A binder for this site on the antirestriction protein from Marinobacter has to cover exposed methionine, leucine and aromatic side chains while accommodating the charged and polar groups among them. Burying hydrocarbon is favorable, but a polar group stripped of water needs a new partner.

Target sequence: MVPRSKPEETPMTEQAIETPLICSRVSDEQRMNILPRYAGKHFMLLEGLIYKVMGEYSEAYQGGYWIMWELSNGAFYMAPGDRRETFPMTCAGNWYSGTMTADAAGVVACLVAFNRLAWHTREERFINLFYGLREWAAEHPEASEIFAAID

Starting minibinder, 82 residues: MFEIDEEEYPEALRELAGKGPERLEKLNDVLEEVLDDDDYDRFLEHFMPIMLEFVRTAPSMSEEEFDRELEKLKEELKRALR

This is the structural model for those sequences.
Amino acid sequence: MVPRSKPEETPMTEQAIETPLICSRVSDEQRMNILPRYAGKHFMLLEGLIYKVMGEYSEAYQGGYWIMWELSNGAFYMAPGDRRETFPMTCAGNWYSGTMTADAAGVVACLVAFNRLAWHTREERFINLFYGLREWAAEHPEASEIFAAID
Amino acid sequence: MFEIDEEEYPEALRELAGKGPERLEKLNDVLEEVLDDDDYDRFLEHFMPIMLEFVRTAPSMSEEEFDRELEKLKEELKRALR
């Protein structure tokens, strides 16, 4: 039996997901700090991979500014900055074809990139980012499209 | 505090990725070699401009230039992080 003085307070009750996830926009002043904070030494590879995946999934993607978001479960993601924009998305590997908002497309690009980087680096941090973002994706209005695209 | 051009830098990363995976992977290998997890605050404050300039110019480099300039970058970072 673990002593009552263990450092974690009530995380088991919170993991029953009775507390809503909070998604907060990263300020422009903090953008440089965010990627190294979550990806460590791999922060340039992660960012470049996210953009590469977005281009693989959507021929309509032409670059531009991305918003970075932090999640209260310790994960993060980024998405194309024009939140009203939609993207045709395709994945040849699973035959997915559909249209997503910029926010959902960003979730897909980040989930795929986190998964690829987890395999490349063997670091648990990218596994944790993947599942943390996956938890957010499950609450997303476009969850069905997101999960179809990454399957 | 140091500022990043939020449009030029992502565009250059996208261009590097478009030349195949090797350039981004080589750059990542340099960062793995020279950075500790404890160094990133100093890295962001003092050395990110050097990294951003390298990333902005790299798409115009030949493979030989890229490898040569990357080695120079690695030595510069090692010296500065000491």

All structures and binding outcomes here come from computation, not measurement.

The binder's first helix lies against target Glu47 and Tyr51, its second against target Lys41, His42, Met44 and Leu45, and its third against target Met32, Pro36, Phe43 and Met44. Each round makes replacements in the reference, the best binder so far, and is judged against it.

Round 1 introduces Glu7Arg/Pro10Trp/Ala17Arg, and predicted affinity decreases sharply. In the reference, Glu7 grazes target Tyr65, Pro10 rests on target Tyr51 and Ala17 meets target Lys52. Tryptophan may be too bulky, and arginine beside lysine invites repulsion, but the variant has no reliable modelled position to support either explanation.

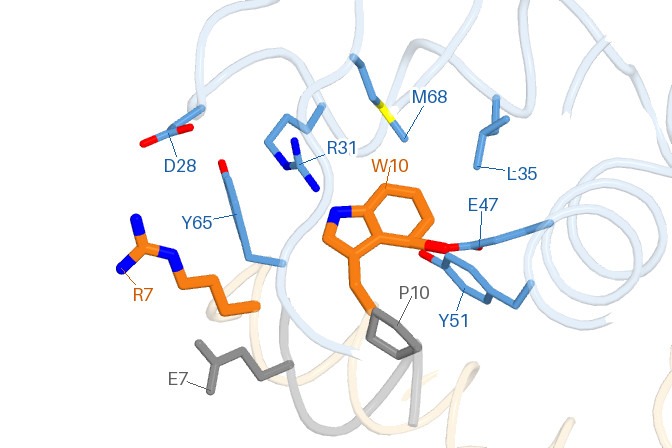
Pro10Trp and Glu7Arg, with old side chains in gray, new ones in orange, and target residues including Arg31, Tyr51 and Tyr65 in blue. The close-ups each come from a single predicted structure, whose polar contacts are dashed; the text follows the consensus of the predictions, so the two can differ.

In round 2, Leu13Tyr/Leu27Phe is predicted to be deleterious. Binder Leu13 originally fits against target Glu47, Gly48 and Tyr51, and binder Leu27 against target Met44. Rigid aromatic rings could crowd these spots, although the new complex is too uncertain to show it.

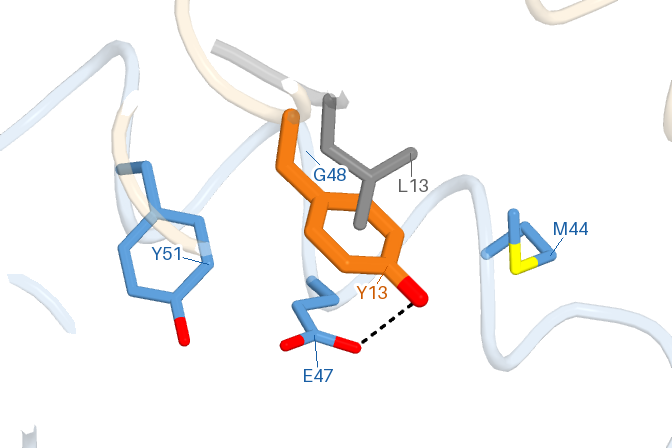
Leu13Tyr beside target Met44, Glu47, Gly48 and Tyr51.

With Ile4Leu/Glu25Asp/Val55Phe in round 3, computed binding goes down steeply. Of the original residues, only Val55 has a persistent partner, target Met44. Crowding by phenylalanine is plausible, as is weakening of the second helix by aspartate, but no dependable complex emerges.

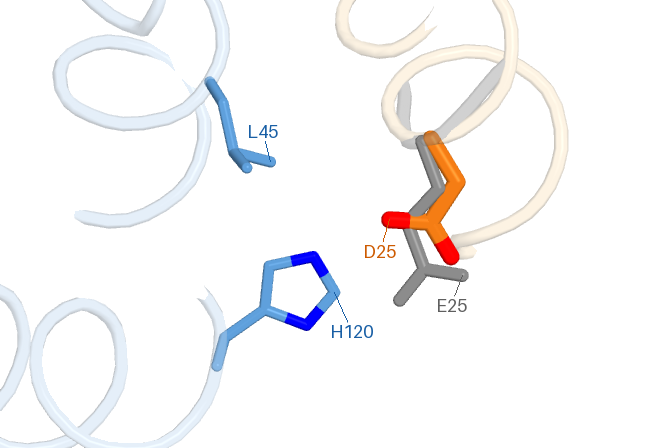
Glu25Asp near target Leu45 and His120.

Round 4, Leu13Ile/Leu35Phe, is predicted to be neutral. Isoleucine keeps target Glu47 and Tyr51 and trades target Gly48 for Met44, while the loop phenylalanine only brushes target Lys41, against which leucine sat. Another aliphatic shape seems acceptable at binder position 13, but the reference stands.

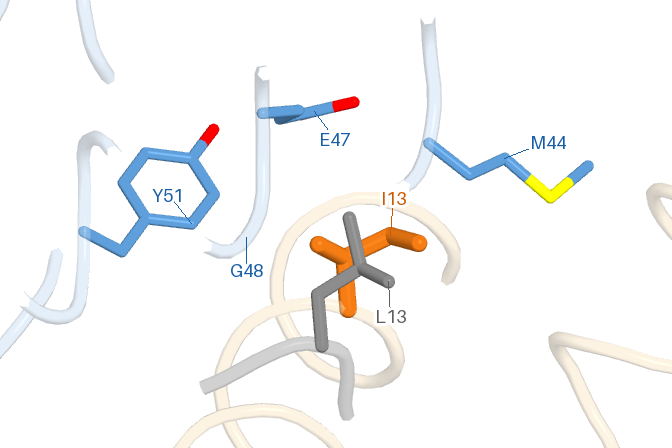
Leu13Ile among target Met44, Glu47, Gly48 and Tyr51.

For Arg14Gln/Ala17Lys/Asn28Ala in round 5, predicted affinity is lower. Binder Arg14 originally touches target Tyr51 and Gly63, and binder Asn28 hydrogen-bonds to target His42. Alanine cannot make that bond, and binder Lys17 would face target Lys52. Either could hurt, but the variant cannot be placed with confidence.

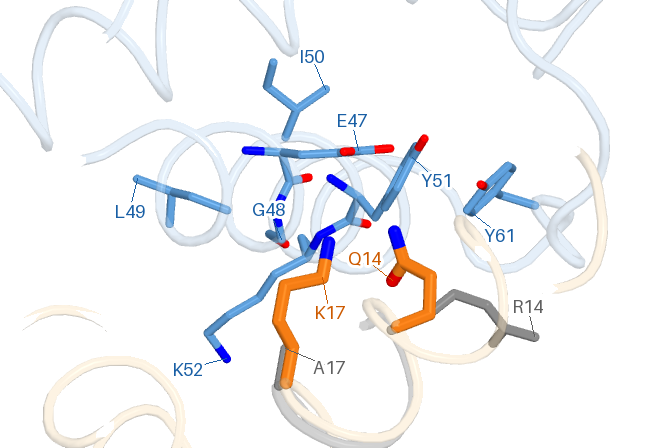
Arg14Gln and Ala17Lys, superimposed on the earlier design's pose, near target Tyr51, Lys52 and Tyr61.

Round 6 makes the single replacement Pro10Gln, and predicted affinity increases. Proline simply rests on target Tyr51, whereas glutamine keeps that contact and hydrogen-bonds to both the tyrosine and the backbone of target Trp66. The amide probably suits this polar edge, and removing proline may also ease the first helix. This variant becomes the reference.

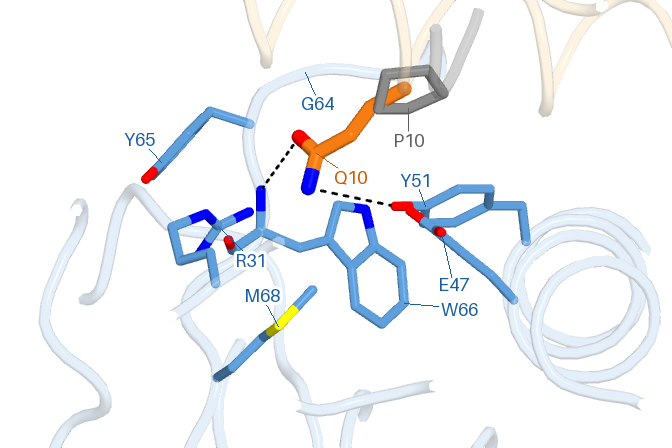
Pro10Gln with target Tyr51, Tyr65 and Trp66.

In round 7, Gln10Glu/Leu44Tyr lowers predicted affinity. Glutamate gives up both hydrogen bonds and forms a salt bridge with target Arg31, but lies near the like charge of target Glu47. Binder Tyr44 retains leucine's contact with target Pro36 and adds hydrogen bonds to target Asn33 and the Met32 backbone. The lost amide may outweigh these additions, though the replacements are not separated.

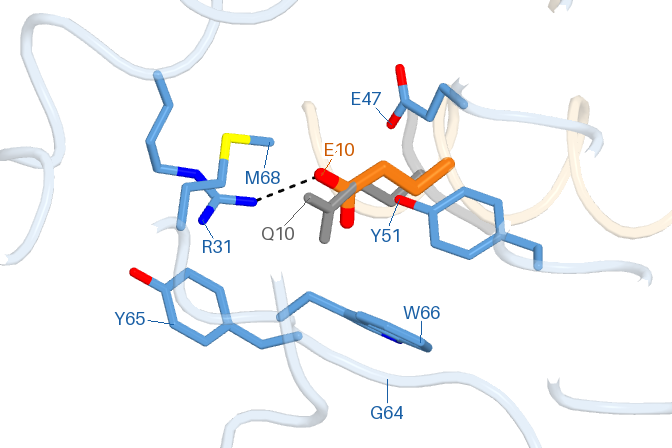
Gln10Glu with target Arg31, Glu47, Tyr51 and Trp66.

Met48Leu, in round 8, leaves computed binding about the same and is not kept. Both side chains reach from the third helix to target Phe43, suggesting that either hydrophobic shape can cover the ring.

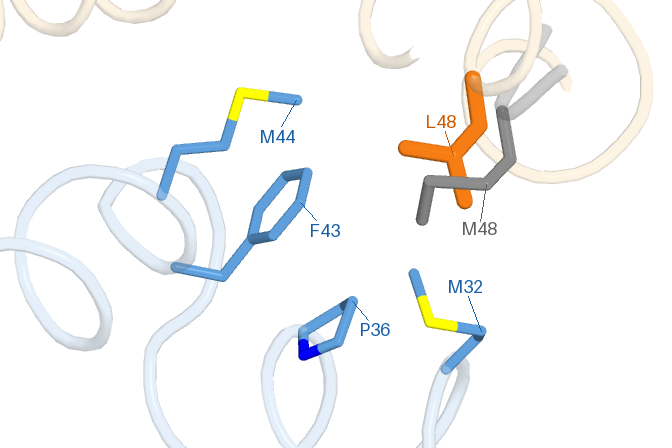
Met48Leu near target Met32 and Phe43.

Round 9 tests Asn28Gln, which is predicted to be deleterious. The longer amide preserves the hydrogen bond to target His42 and adds one to the backbone of target Lys41, yet binder Gln10 loses its bond to target Tyr51. An extra methylene on the second helix may shift how the first is seated.

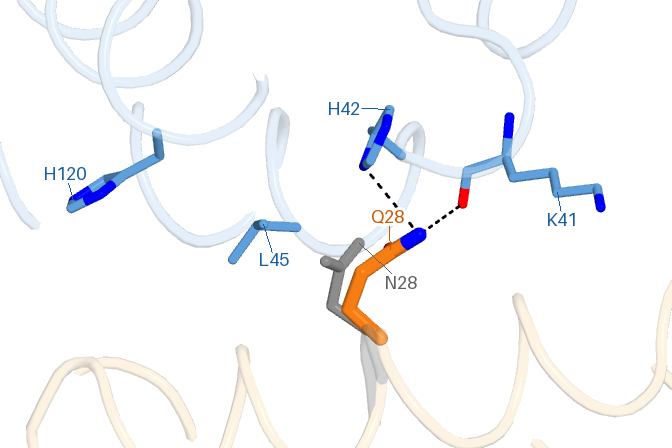
Asn28Gln beside target Lys41, His42 and Leu45.

With Leu13Val/Pro21Glu/Leu44Tyr in round 10, computed binding goes up. The smaller valine still meets target Glu47 and Tyr51. Where proline had no lasting partner, binder Glu21 lies against target Leu49 and Lys52 and pairs with target Arg116, despite nearby target Glu56. Binder position 44 switches from target Pro36 to Met32, and binder Glu25 now reaches target His120. Broader coverage by the second helix may explain the gain, but no replacement is isolated. All three enter the reference.

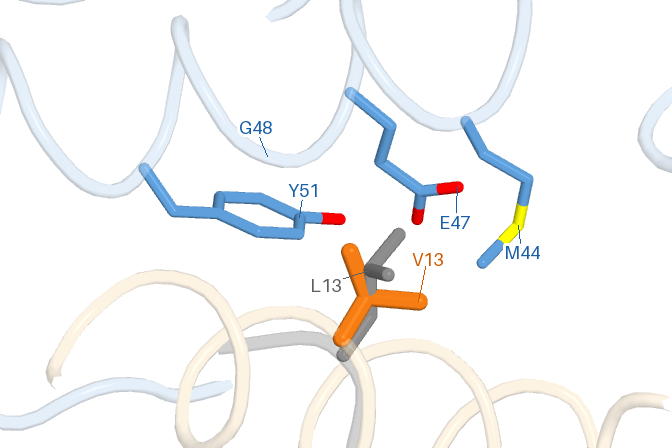
Leu13Val facing target Glu47, Gly48 and Tyr51.

Round 11 brings Glu11Phe, and predicted affinity decreases. Glutamate skims target Gly63 and Gly64, while phenylalanine finds no stable partner. Binder Gln10 also loses its bond to the target Trp66 backbone, so the ring may disturb its neighbors without offering anything in return.

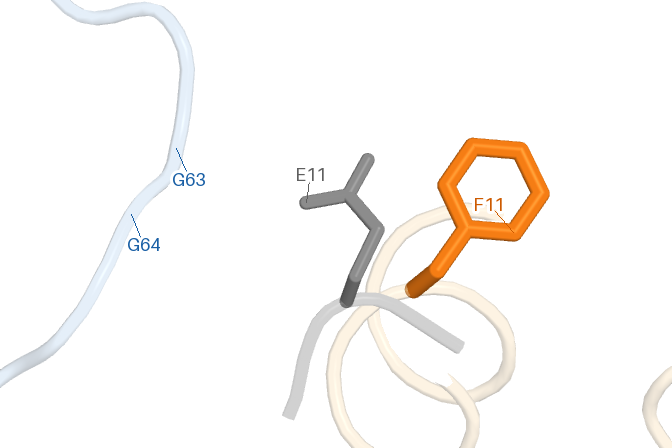
Glu11Phe near target Gly63 and Gly64.

Glu25Asp/Met51Ala, in round 12, is predicted to be strongly deleterious. Aspartate scarcely reaches target His120, on which glutamate rested, and alanine loses methionine's light touch on target Met44. Binder Leu31 also leaves target Phe43. Shortening both side chains may loosen the interface or the helical bundle, since the lost contacts alone seem modest for so large an effect.

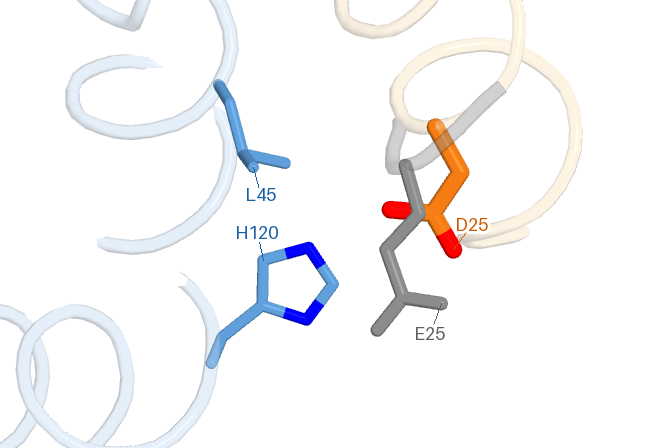
Glu25Asp with target Leu45 and His120.

In round 13, Tyr9Val/Val13Lys gives lower predicted affinity. Binder Tyr9 covers target Met32 and Met44, and valine reaches neither. Binder Lys13 gains a salt bridge to target Glu47, but this apparently fails to repay the lost aromatic cover, the cost of partly burying a charge, or both.

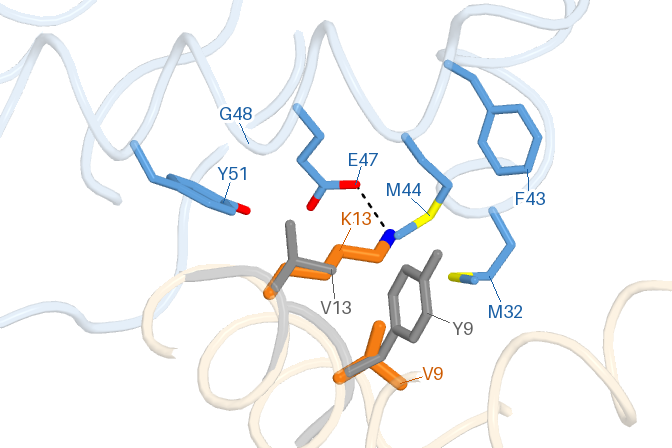
Val13Lys and Tyr9Val with target Met32, Met44, Glu47 and Tyr51.

Round 14 combines Glu32Met/Asp37Ala/Met51His, and computed binding goes down markedly. Methionine keeps glutamate's contacts with target Lys41 and His42, alanine loses a faint contact with target Arg125, and histidine sets a polar ring on target Met44. Binder Glu21 also loses its salt bridge. Removing two acids near basic groups could be costly, as could adding polarity to the hydrophobic center.

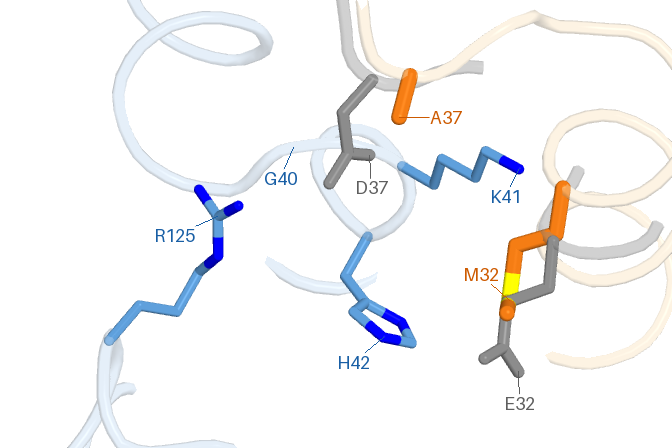
Glu32Met and Asp37Ala near target Lys41, His42 and Arg125.

For Tyr9Phe/Leu35Asp in round 15, predicted affinity is much lower. Phenylalanine still covers target Met32 and Met44, while aspartate exchanges leucine's packing against target Lys41 for a hydrogen bond from the binder backbone. The missing hydroxyl or the newly charged loop may matter, but the contacts do not readily explain the size of the drop.

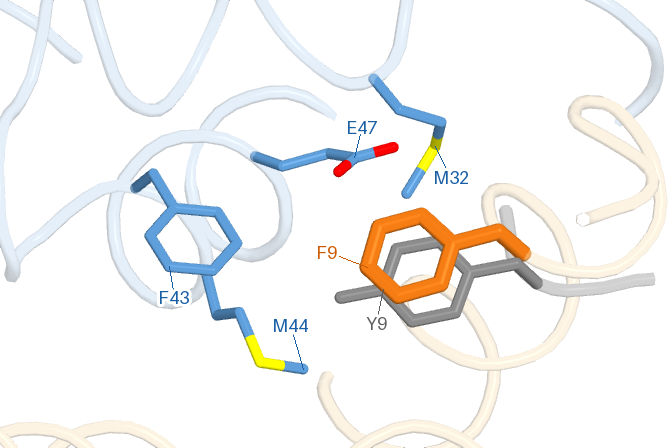
Tyr9Phe beside target Met32, Met44 and Glu47.

Round 16, Glu21Arg/Leu27Glu, decreases predicted affinity greatly. Arginine retains target Leu49 but loses target Lys52 and the salt bridge to target Arg116. Binder Glu27 meets target Met44 as leucine did, now bringing a carboxylate to a nonpolar surface. Both new charges look poorly matched to their surroundings.

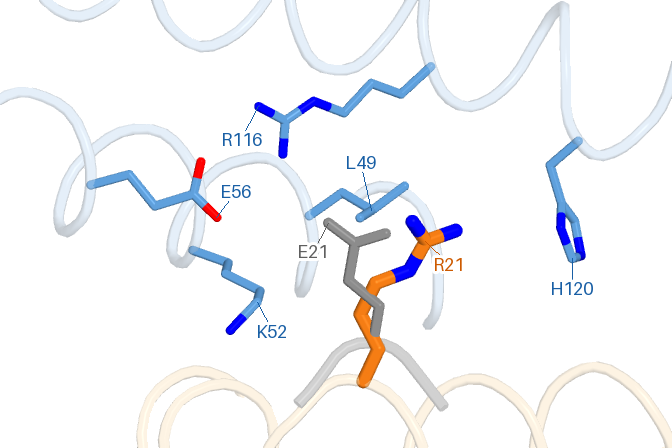
Glu21Arg with target Leu49, Lys52, Glu56 and Arg116.

In round 17, Arg14Gln/Met51Leu is predicted to be beneficial. Glutamine stays on target Tyr51, giving up target Tyr61 and Gly63 for a hydrogen bond to the target Gly64 backbone. Leucine settles against target Phe43, whereas methionine only grazed target Met44, and binder Tyr9 gains a hydrogen bond to target Glu47. Either replacement could be responsible, and both join the reference. The loss in round 5 may therefore have come from the companions of Arg14Gln or from the earlier background.

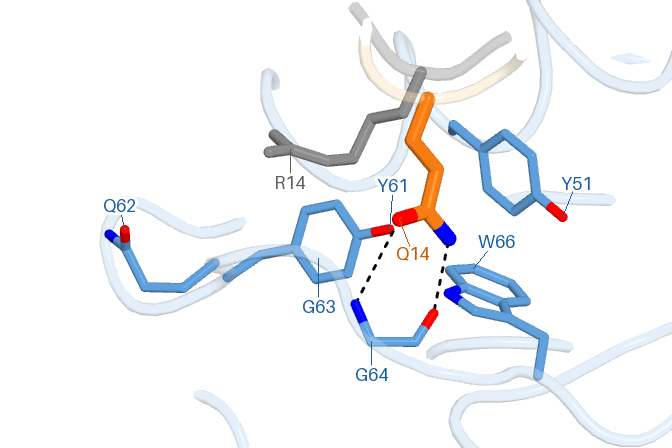
Arg14Gln with target Tyr51, Tyr61, Gly63 and Gly64.

Leu27Met, in round 18, is predicted to be neutral and is not adopted. Methionine lies against target Met44 just as leucine does, consistent with a position that accepts either flexible nonpolar chain.

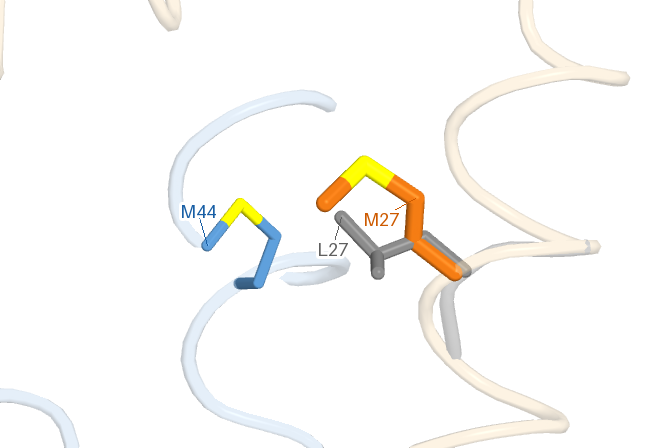
Leu27Met beside target Met44.

The best design is that of round 17, which carries Pro10Gln/Leu13Val/Arg14Gln/Pro21Glu/Leu44Tyr/Met51Leu. Its interface is modelled with confidence, and its predicted affinity is far higher than that of the starting binder.

Final sequence: MFEIDEEEYQEAVQELAGKGEERLEKLNDVLEEVLDDDDYDRFYEHFMPILLEFVRTAPSMSEEEFDRELEKLKEELKRALR

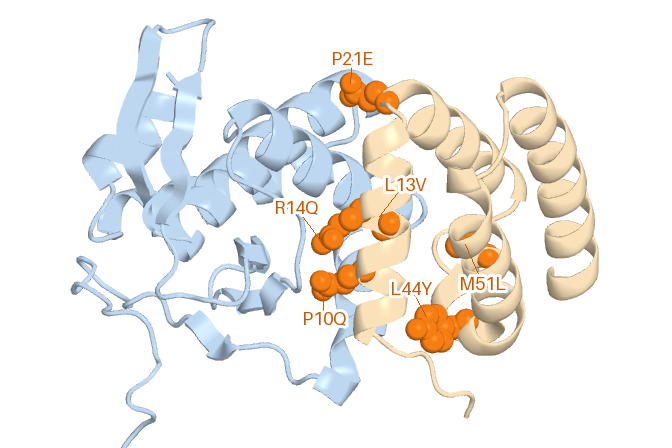
The final complex, with the target in pale blue, the binder in pale orange and side chains that differ from the start as orange spheres.

The predictions favor a hydrophobic center built mostly from moderately sized side chains. Binder Leu27, Leu31 and Val55 cover target Met44, binder Met48 and Leu51 cover target Phe43, and binder Tyr9 and Tyr44 cover target Met32. Leucine and methionine appear interchangeable at binder positions 27 and 48, and position 13 suits an aliphatic residue. Variants that put rings or charges at binder positions 13 and 27, or shrink positions 9 or 51 to valine or alanine respectively, fare worse, although always alongside other replacements.

Around this center, the predictions favor polar groups of suitable length and charge. Glutamines at binder positions 10 and 14 hydrogen-bond to the backbone of target Trp66 and Gly64, with position 10 providing the only gain traced to a single replacement. At binder position 28, facing target His42, asparagine is preferred to glutamine. Less directly, the results support acids at binder positions 21, 25, 32 and 37, near the target's lysines, arginines and histidines. They discourage an aromatic ring with nothing to cover, as at binder position 11, and any new hydrogen bond or salt bridge that comes at the expense of the existing fit.